User: What surface does this antibody Fv cover on its target, the peptide methionine sulfoxide reductase MsrA from the DPANN group?

Target: MKATFGAGCFWHVQESFDKLEGVKSTEVGYMGGHKKEPSYKEVCRGETGHTEVCQVEYDPKKVSYNELLDIFWNIHDPFYKAKTQYRSVIFYHSPKQKELAEKALKGLEKKHKRKPATDIEKAATFWKAEDYHQKYYKKGFLRKVCRM

Starting Fv: VH: DVQLQESGPSLVKPSQTLSLTCSVTGDSTIFIRFSWIRKFPGNRLEYMGYVMVDGGALYNPSLKSRISITRDTSKNQYYLDLNSVTTEDTATYYCANIYNNYWGQGTLVTVSA VL: DIVLTQSPATLSVTPGNSVSLSCRASQSIGRALHWYQQKSHESPRLLIKYASQRASGIPSRFSGSGSGTDFTLSINSVETEDFGMYFCQQSLEMDYTFGGGTKLEIK

Backbone model:
């Protein structure tokens, strides 16, 4: 099954999901904008409407969507309204994922008495990011940090 | 190579405010939340709450009327204020980024007359 | 509030034997359950994350299992350095809590 999240810089987001048991694979890319086949540089300029996302292929018998959501909430600040490239967003792939995401968002708002900045949107075309972005922190590069 | 270090008084009188500082050094840009945890003399751990880098905080309900967790991002420092302390607040206090598994060394605070 | 109940409160064991520690959550937390060891005068040491995943550098004699409300930390062939306190911690929706702890001591 697929799940897609934007939670800031997709390098860190991919690393966080890639280590979880029950996750078969992860890819980073762009979603939610209007420009077809966007490049990283085009997304950084902020005119494509795209958000950096991690798309997760998971085995629902080994990890639930709610468990993926718990990681999502723990790897970024869902109350910070970031620019479109780095926004908090859940792209749902089914009505059940939408229902679970909405329930979790309401619970978070109630606990913190603050409205999260997280958007919940229907999954759109996933534009795979350039190969050098994939599993960036596992490629032996010096550990750079994304600026958000 | 990120380090967290607690600092503040080791002795506080009852009814006073306990104030601690967590100083963070190294590259902590992926640290979104900074938490305070305390360990009582009987070895029980209590999660006290956190502050996010944006300043939003969440507190343990048992402490909510007495606790404030704040930050100064320009100094990369995170603060705990616990009001109206009693001897039951004697504990070792830790600051942490729990998700990334970074903990300070802890600081013992004794509350006594 | 999610309450984590650990049992037993104290567990006495002869080195070389195996033990299991229990953590029960007051509501389902999926696999958002983590295990820590704490020795005297030390900060908590993460052992197991997400119910079953050993943290970096943790010996293979430590293992975790469970989901939902019932979780187990297993230590195969306990070594003398394993004595100390063990805590479970839940991370559901950033609303963390710790269990009351289990003291592992030499028999």

Reply: It covers a largely helical face, including target Glu67 to Ile75, the loop through Phe79, and a basic stretch from Lys111 to Arg114. All structures and outcomes here are computed predictions, untested by experiment. Binder residues carry HC (heavy chain) or LC (light chain) and are numbered sequentially along each chain; unprefixed residues are the target's. The parent is the best design so far.

User: Is the LC A32F mutant a poorer binder than the starting Fv?

Reply: No, it is predicted to bind better, and becomes the parent. The CDR-L1 alanine only grazes Asp70, whereas phenylalanine lies against Asn66, Glu67 and Asp70. Covering more of this helix probably outweighs losing the hydrogen bond from LC Tyr96 to Asn74.

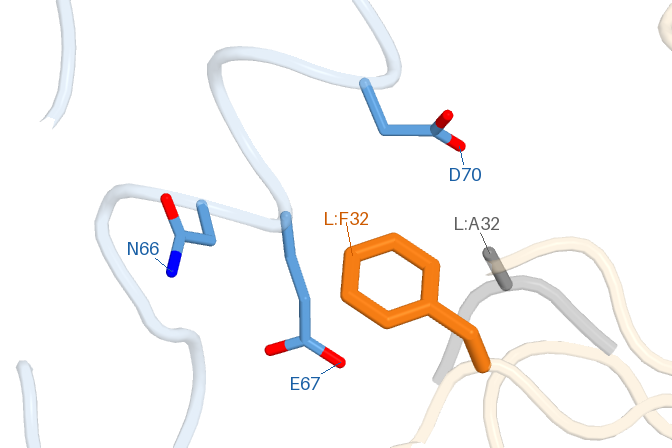
LC A32F, with the old side chain gray, the new one orange, and target Asn66, Glu67 and Asp70 blue. Throughout, dashed lines are the polar contacts of just the one model drawn; the text goes by what most predictions agree on, which may be fewer bonds.

User: Is HC R33E with LC Y50W and Q53R likely to harm binding?

Reply: Yes, severe harm is predicted. In the parent, HC Arg33 hydrogen-bonds to Asn74, LC Tyr50 to Asp70, and LC Gln53 touches Glu21. The mutant cannot be placed reliably, so disruption of those bonds is only a possible cause.

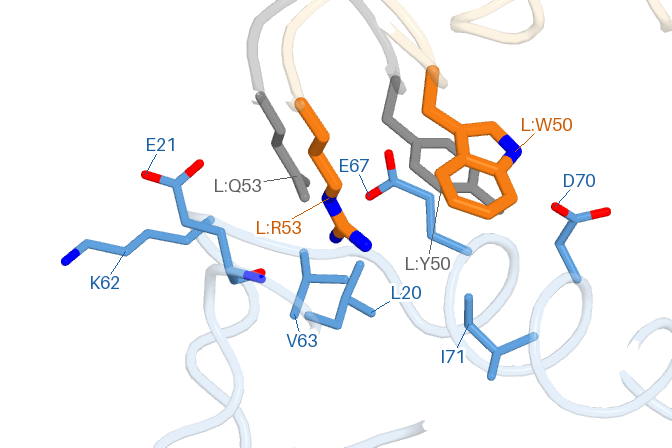
LC Y50W and Q53R overlaid on the parent's pose, near target Leu20, Glu21 and Asp70.

User: Gain, loss or no change from HC I30Y, I32L and M52F?

Reply: A large predicted loss. The parent's HC Ile30 meets His12, while HC Ile32 and HC Met52 line the stretch from Ile75 to Phe79. The new shapes may fit poorly, but no dependable complex emerges to show it.

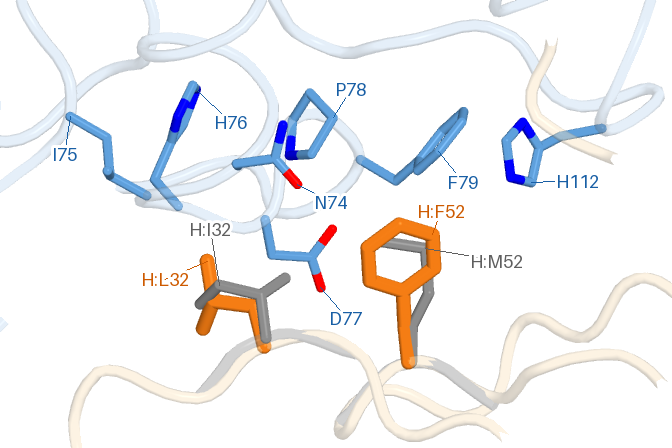
HC I32L and M52F overlaid on the parent's pose, near target His76, Asp77 and Phe79.

User: With HC D54G plus LC D95Y and Y96L, is binding tightened or loosened?

Reply: Greatly loosened, by the look of the prediction. Salt bridges vanish between HC Asp54 and Arg114, LC Asp95 and Lys111, and, elsewhere, LC Arg31 and Glu67. LC position 96 gives up only a faint touch on Asn74, so lost charge pairing seems the likelier cause.

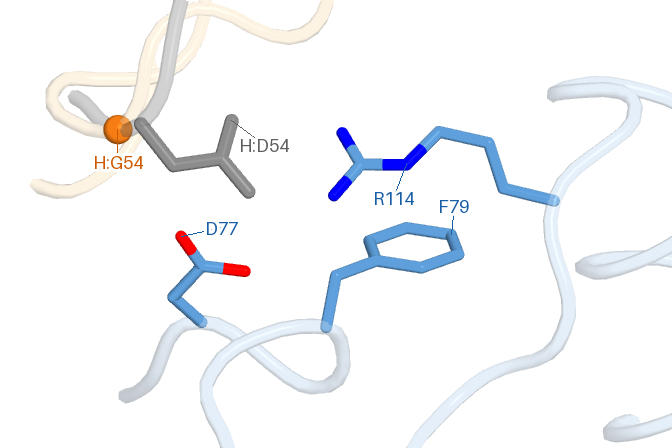
HC D54G beside target Asp77, Phe79 and Arg114.

User: Do HC I30F and D54Q make the binder stickier?

Reply: No, less sticky in the prediction. HC Phe30 keeps the His12 contact. HC Gln54 rests against Asp77 and Tyr80, relieving the repulsion with Asp77 but giving up the Arg114 salt bridge, which may matter more.

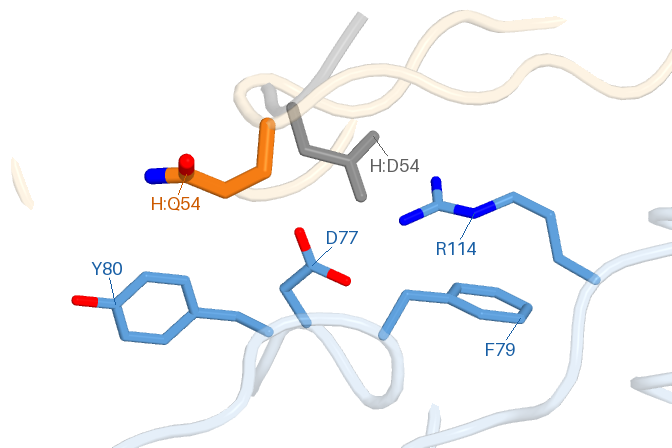
HC D54Q beside target Asp77, Tyr80 and Arg114.

User: Does the mutant with HC Y50W, G56A and L58Y hold on more tightly?

Reply: Seemingly not; its predicted grip loosens sharply, with no trustworthy placement. In the parent's CDR-H2, HC Tyr50 hydrogen-bonds to His112, HC Gly56 skims Arg114 and HC Leu58 meets Lys111. Enlarging them all may crowd this stretch.

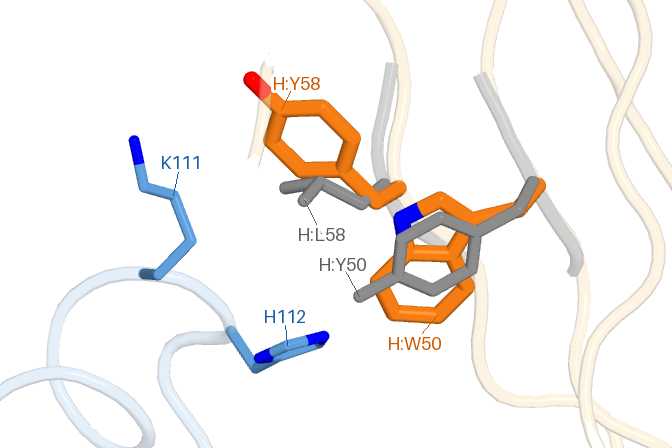
HC L58Y and Y50W overlaid on the parent's pose, near target Lys111 and His112.

User: Do HC M52L and Y99K with LC F32N give a poorer binder?

Reply: Yes, a far poorer one is predicted, and its position is uncertain. Gone are the HC Tyr99 ring against Ile71, Asn74 and Ile75, the LC Phe32 ring on the same helix, and HC Met52 against Asp77 and Phe79. Reduced packing plausibly contributes.

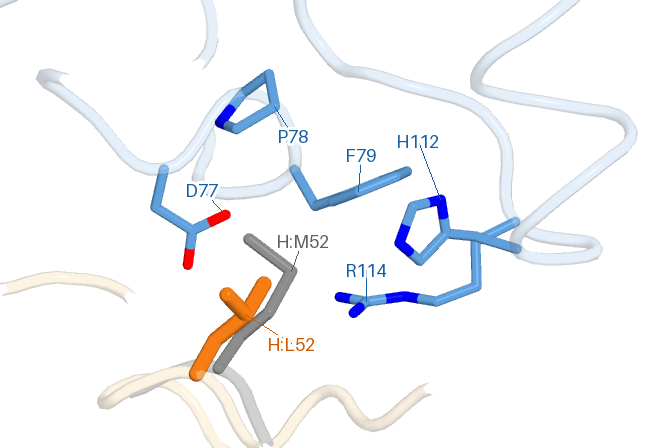
HC M52L overlaid on the parent's pose, near target Asp77 and Phe79.

User: Are HC I32N and Y50N with LC D95Y likely to be harmful?

Reply: Yes, they are expected to be very harmful. No reliable structure results, but asparagine is probably too polar to replace HC Ile32 against Ile75, His76 and Asp77, and too short to reach His112 as HC Tyr50 does. LC Tyr95 also lacks the charge to pair with Lys111.

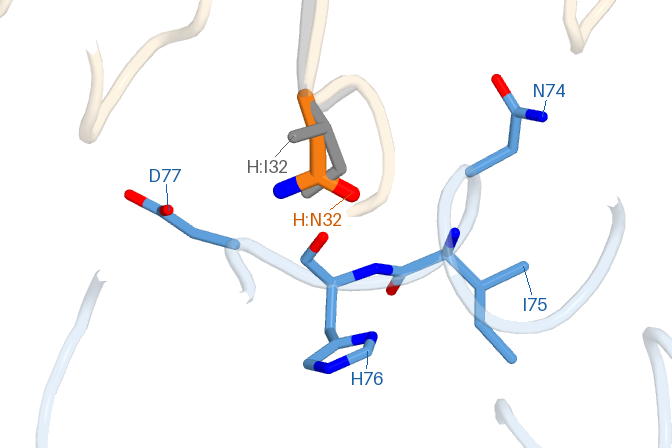
HC I32N overlaid on the parent's pose, near target Ile75, His76 and Asp77.

User: Gain, loss or no change from HC Y99M with LC F32N and A55V?

Reply: A large computed loss. HC Met99 drops the tyrosine's helix contacts, LC Asn32 hydrogen-bonds to Asp70 but leaves Asn66 and Glu67, and LC position 55 makes no lasting contact either way. The binder shifts, gaining hydrogen bonds to Asn74 while losing the HC Tyr50 bond to His112. The rings may help seat it.

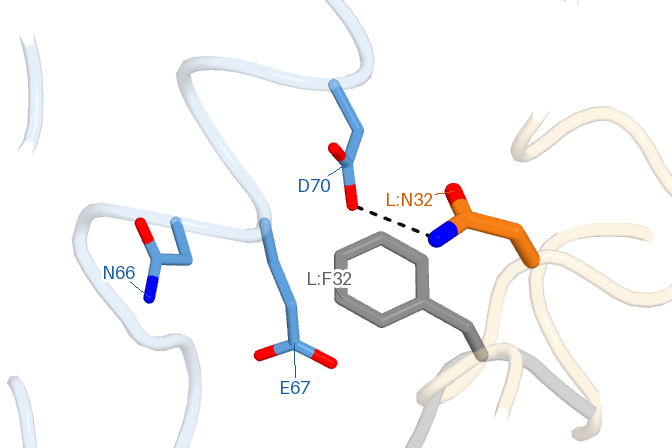
LC F32N beside target Asn66, Glu67 and Asp70.

User: With HC T29R and I30F plus LC Q53R, is binding tightened or loosened?

Reply: Tightened, as modelled, making this the parent. HC Arg29 leans on Val145, which threonine scarcely reaches, and HC Phe30 stays on His12. LC Arg53 trades Glu21 for Leu20 and a salt bridge with Glu67. These gains apparently outweigh lost HC packing on Asp77 and Lys111, though no single mutation can take the credit.

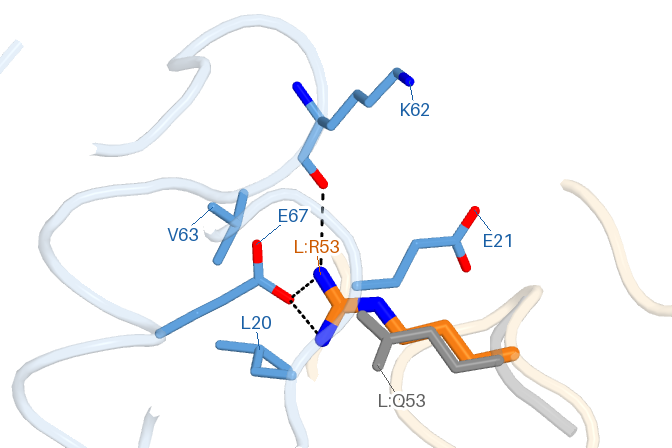
LC Q53R beside target Leu20, Glu21 and Glu67.

User: Does HC R29Y make the binder stickier?

Reply: No, it is predicted to be less sticky. Tyrosine still meets Val145, and packing even grows elsewhere, at Lys111 and Val63. The contacts do not explain the decline.

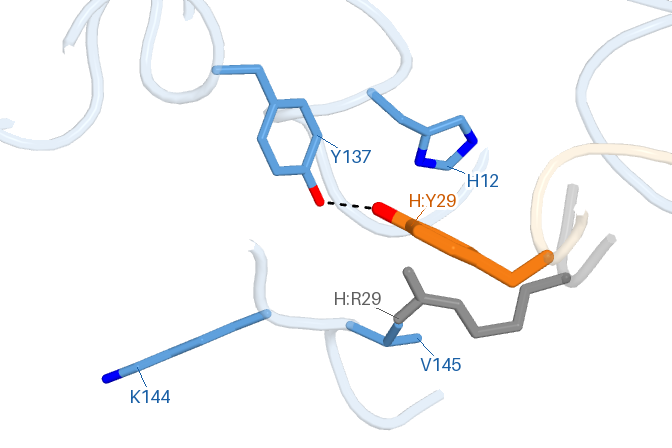
HC R29Y beside target Lys144 and Val145.

User: Does the mutant with HC F30I and I98Y plus LC R31S hold on more tightly?

Reply: Seemingly not; its computed grip is far looser and its placement unresolved. Serine cannot reproduce the salt bridge to Glu67 made by LC Arg31, which also bonds to the Lys62 backbone. HC position 30 loses its ring against His12. HC Ile98 has no lasting target contact, but tyrosine there might distort CDR-H3.

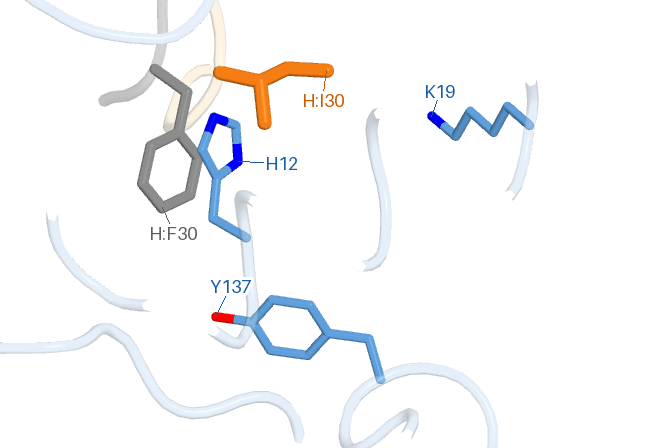
HC F30I beside target His12, Lys19 and Tyr137.

User: Is the mutant with HC R33W and Y99F a poorer binder?

Reply: Yes, much poorer in the prediction. HC Trp33 keeps a hydrogen bond to Asn74 and adds packing there and on His112, while HC Phe99 loses Ile75 and LC Met94 loses Trp73. These modest changes hardly explain so large a drop.

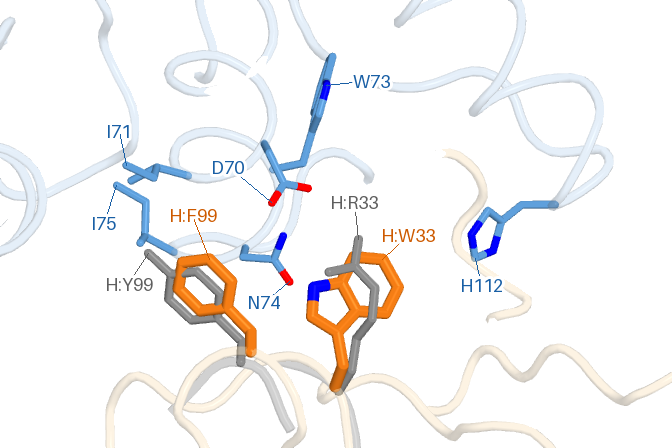
HC Y99F and R33W beside target Ile71, Asn74 and His112.

User: Are LC E93L and Y96S likely to harm binding?

Reply: No, they are predicted to help, and both enter the parent. LC Leu93 exchanges glutamate's Lys111 salt bridge for packing against Ala104, Gly107 and Leu108, plus a backbone hydrogen bond to His112. LC Ser96 loses a marginal Asn74 contact. CDR-H1 gains Arg143 and Tyr137, while some HC packing on Ile75, Asp77 and Phe79 goes. Leucine plausibly suits its nonpolar patch, but neither mutation is tested alone.

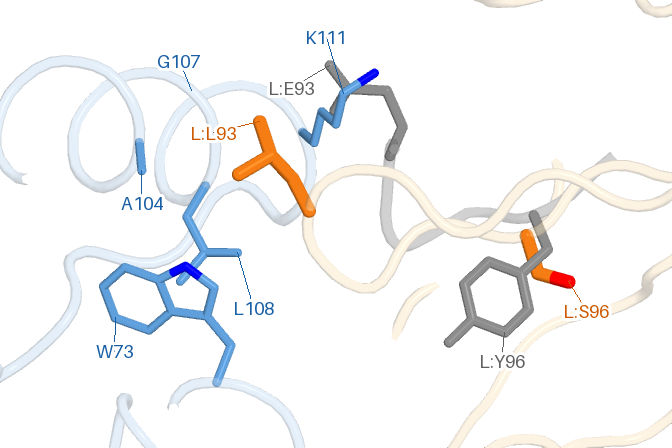
LC E93L and Y96S near target Ala104, Leu108 and Lys111, with the earlier binder overlaid on the new pose.

User: Gain, loss or no change from HC Y50F?

Reply: A predicted loss. The ring still rests on His112, but without the hydroxyl its hydrogen bond disappears, suggesting that this bond matters. HC Phe30 also slips off Val145.

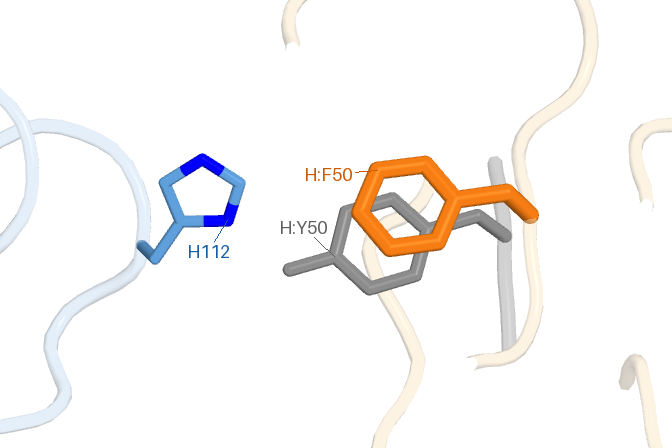
HC Y50F beside target His112.

User: With HC Y99K and LC M94L, is binding tightened or loosened?

Reply: Much loosened, going by the model. HC Lys99 swaps packing on Asn74 for a salt bridge with Asp70. LC Leu94 keeps Trp73, Pro78 and Leu108 and adds Asn74, while CDR-H1 loses Val145 and its hydrogen bond to Arg143. The new charge pair apparently cannot compensate.

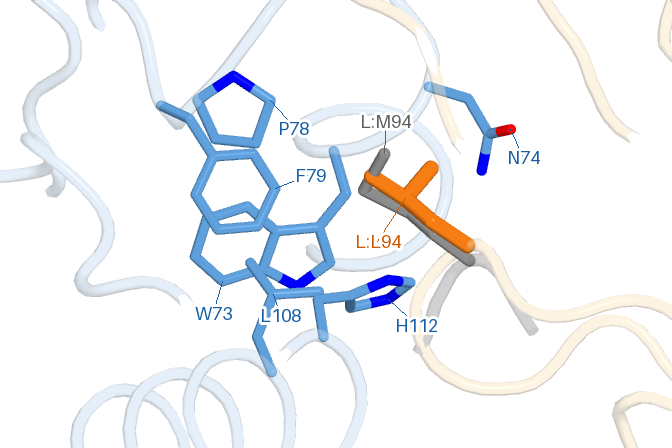
LC M94L beside target Trp73, Pro78 and Leu108.

User: Which design comes out best?

Reply: The one carrying HC T29R and I30F with LC A32F, Q53R, E93L and Y96S. It is predicted to bind far better than the starting Fv, with a confidently modelled interface.

Its sequence: VH: DVQLQESGPSLVKPSQTLSLTCSVTGDSRFFIRFSWIRKFPGNRLEYMGYVMVDGGALYNPSLKSRISITRDTSKNQYYLDLNSVTTEDTATYYCANIYNNYWGQGTLVTVSA VL: DIVLTQSPATLSVTPGNSVSLSCRASQSIGRFLHWYQQKSHESPRLLIKYASRRASGIPSRFSGSGSGTDFTLSINSVETEDFGMYFCQQSLLMDSTFGGGTKLEIK

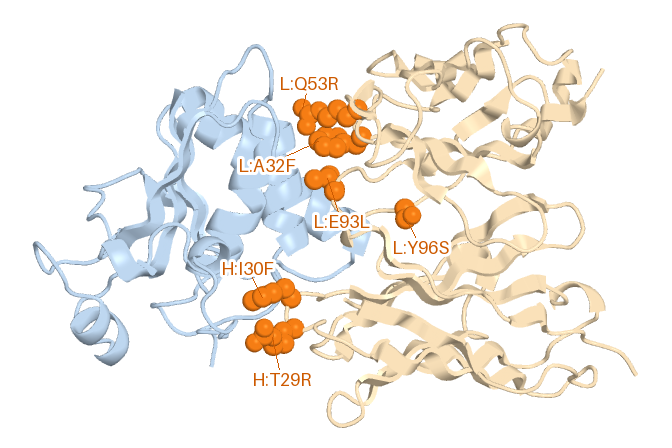
The final complex, target pale blue and binder pale orange, with side chains changed from the start as orange spheres.

User: What does this target want from a binder?

Reply: The predictions favor aromatic rings along the Asn66 to Ile75 helix, from LC Phe32 and probably HC Tyr99, plus a hydroxyl on HC Tyr50 for His112 and arginine over tyrosine at HC position 29.

Less directly, since the evidence comes from combined mutations, they favor nonpolar LC Leu93 and LC Met94 around Leu108, HC Ile32 and HC Met52 against His76 and Asp77, and hydrogen bonds from HC Arg33 to Asn74 and LC Tyr50 to Asp70. Complementary charges complete the interface: LC Arg53 for Glu67, LC Asp95 for Lys111 and HC Asp54 for Arg114. They argue against stripping those rings, neutralizing those aspartates, or enlarging several CDR-H2 residues at once.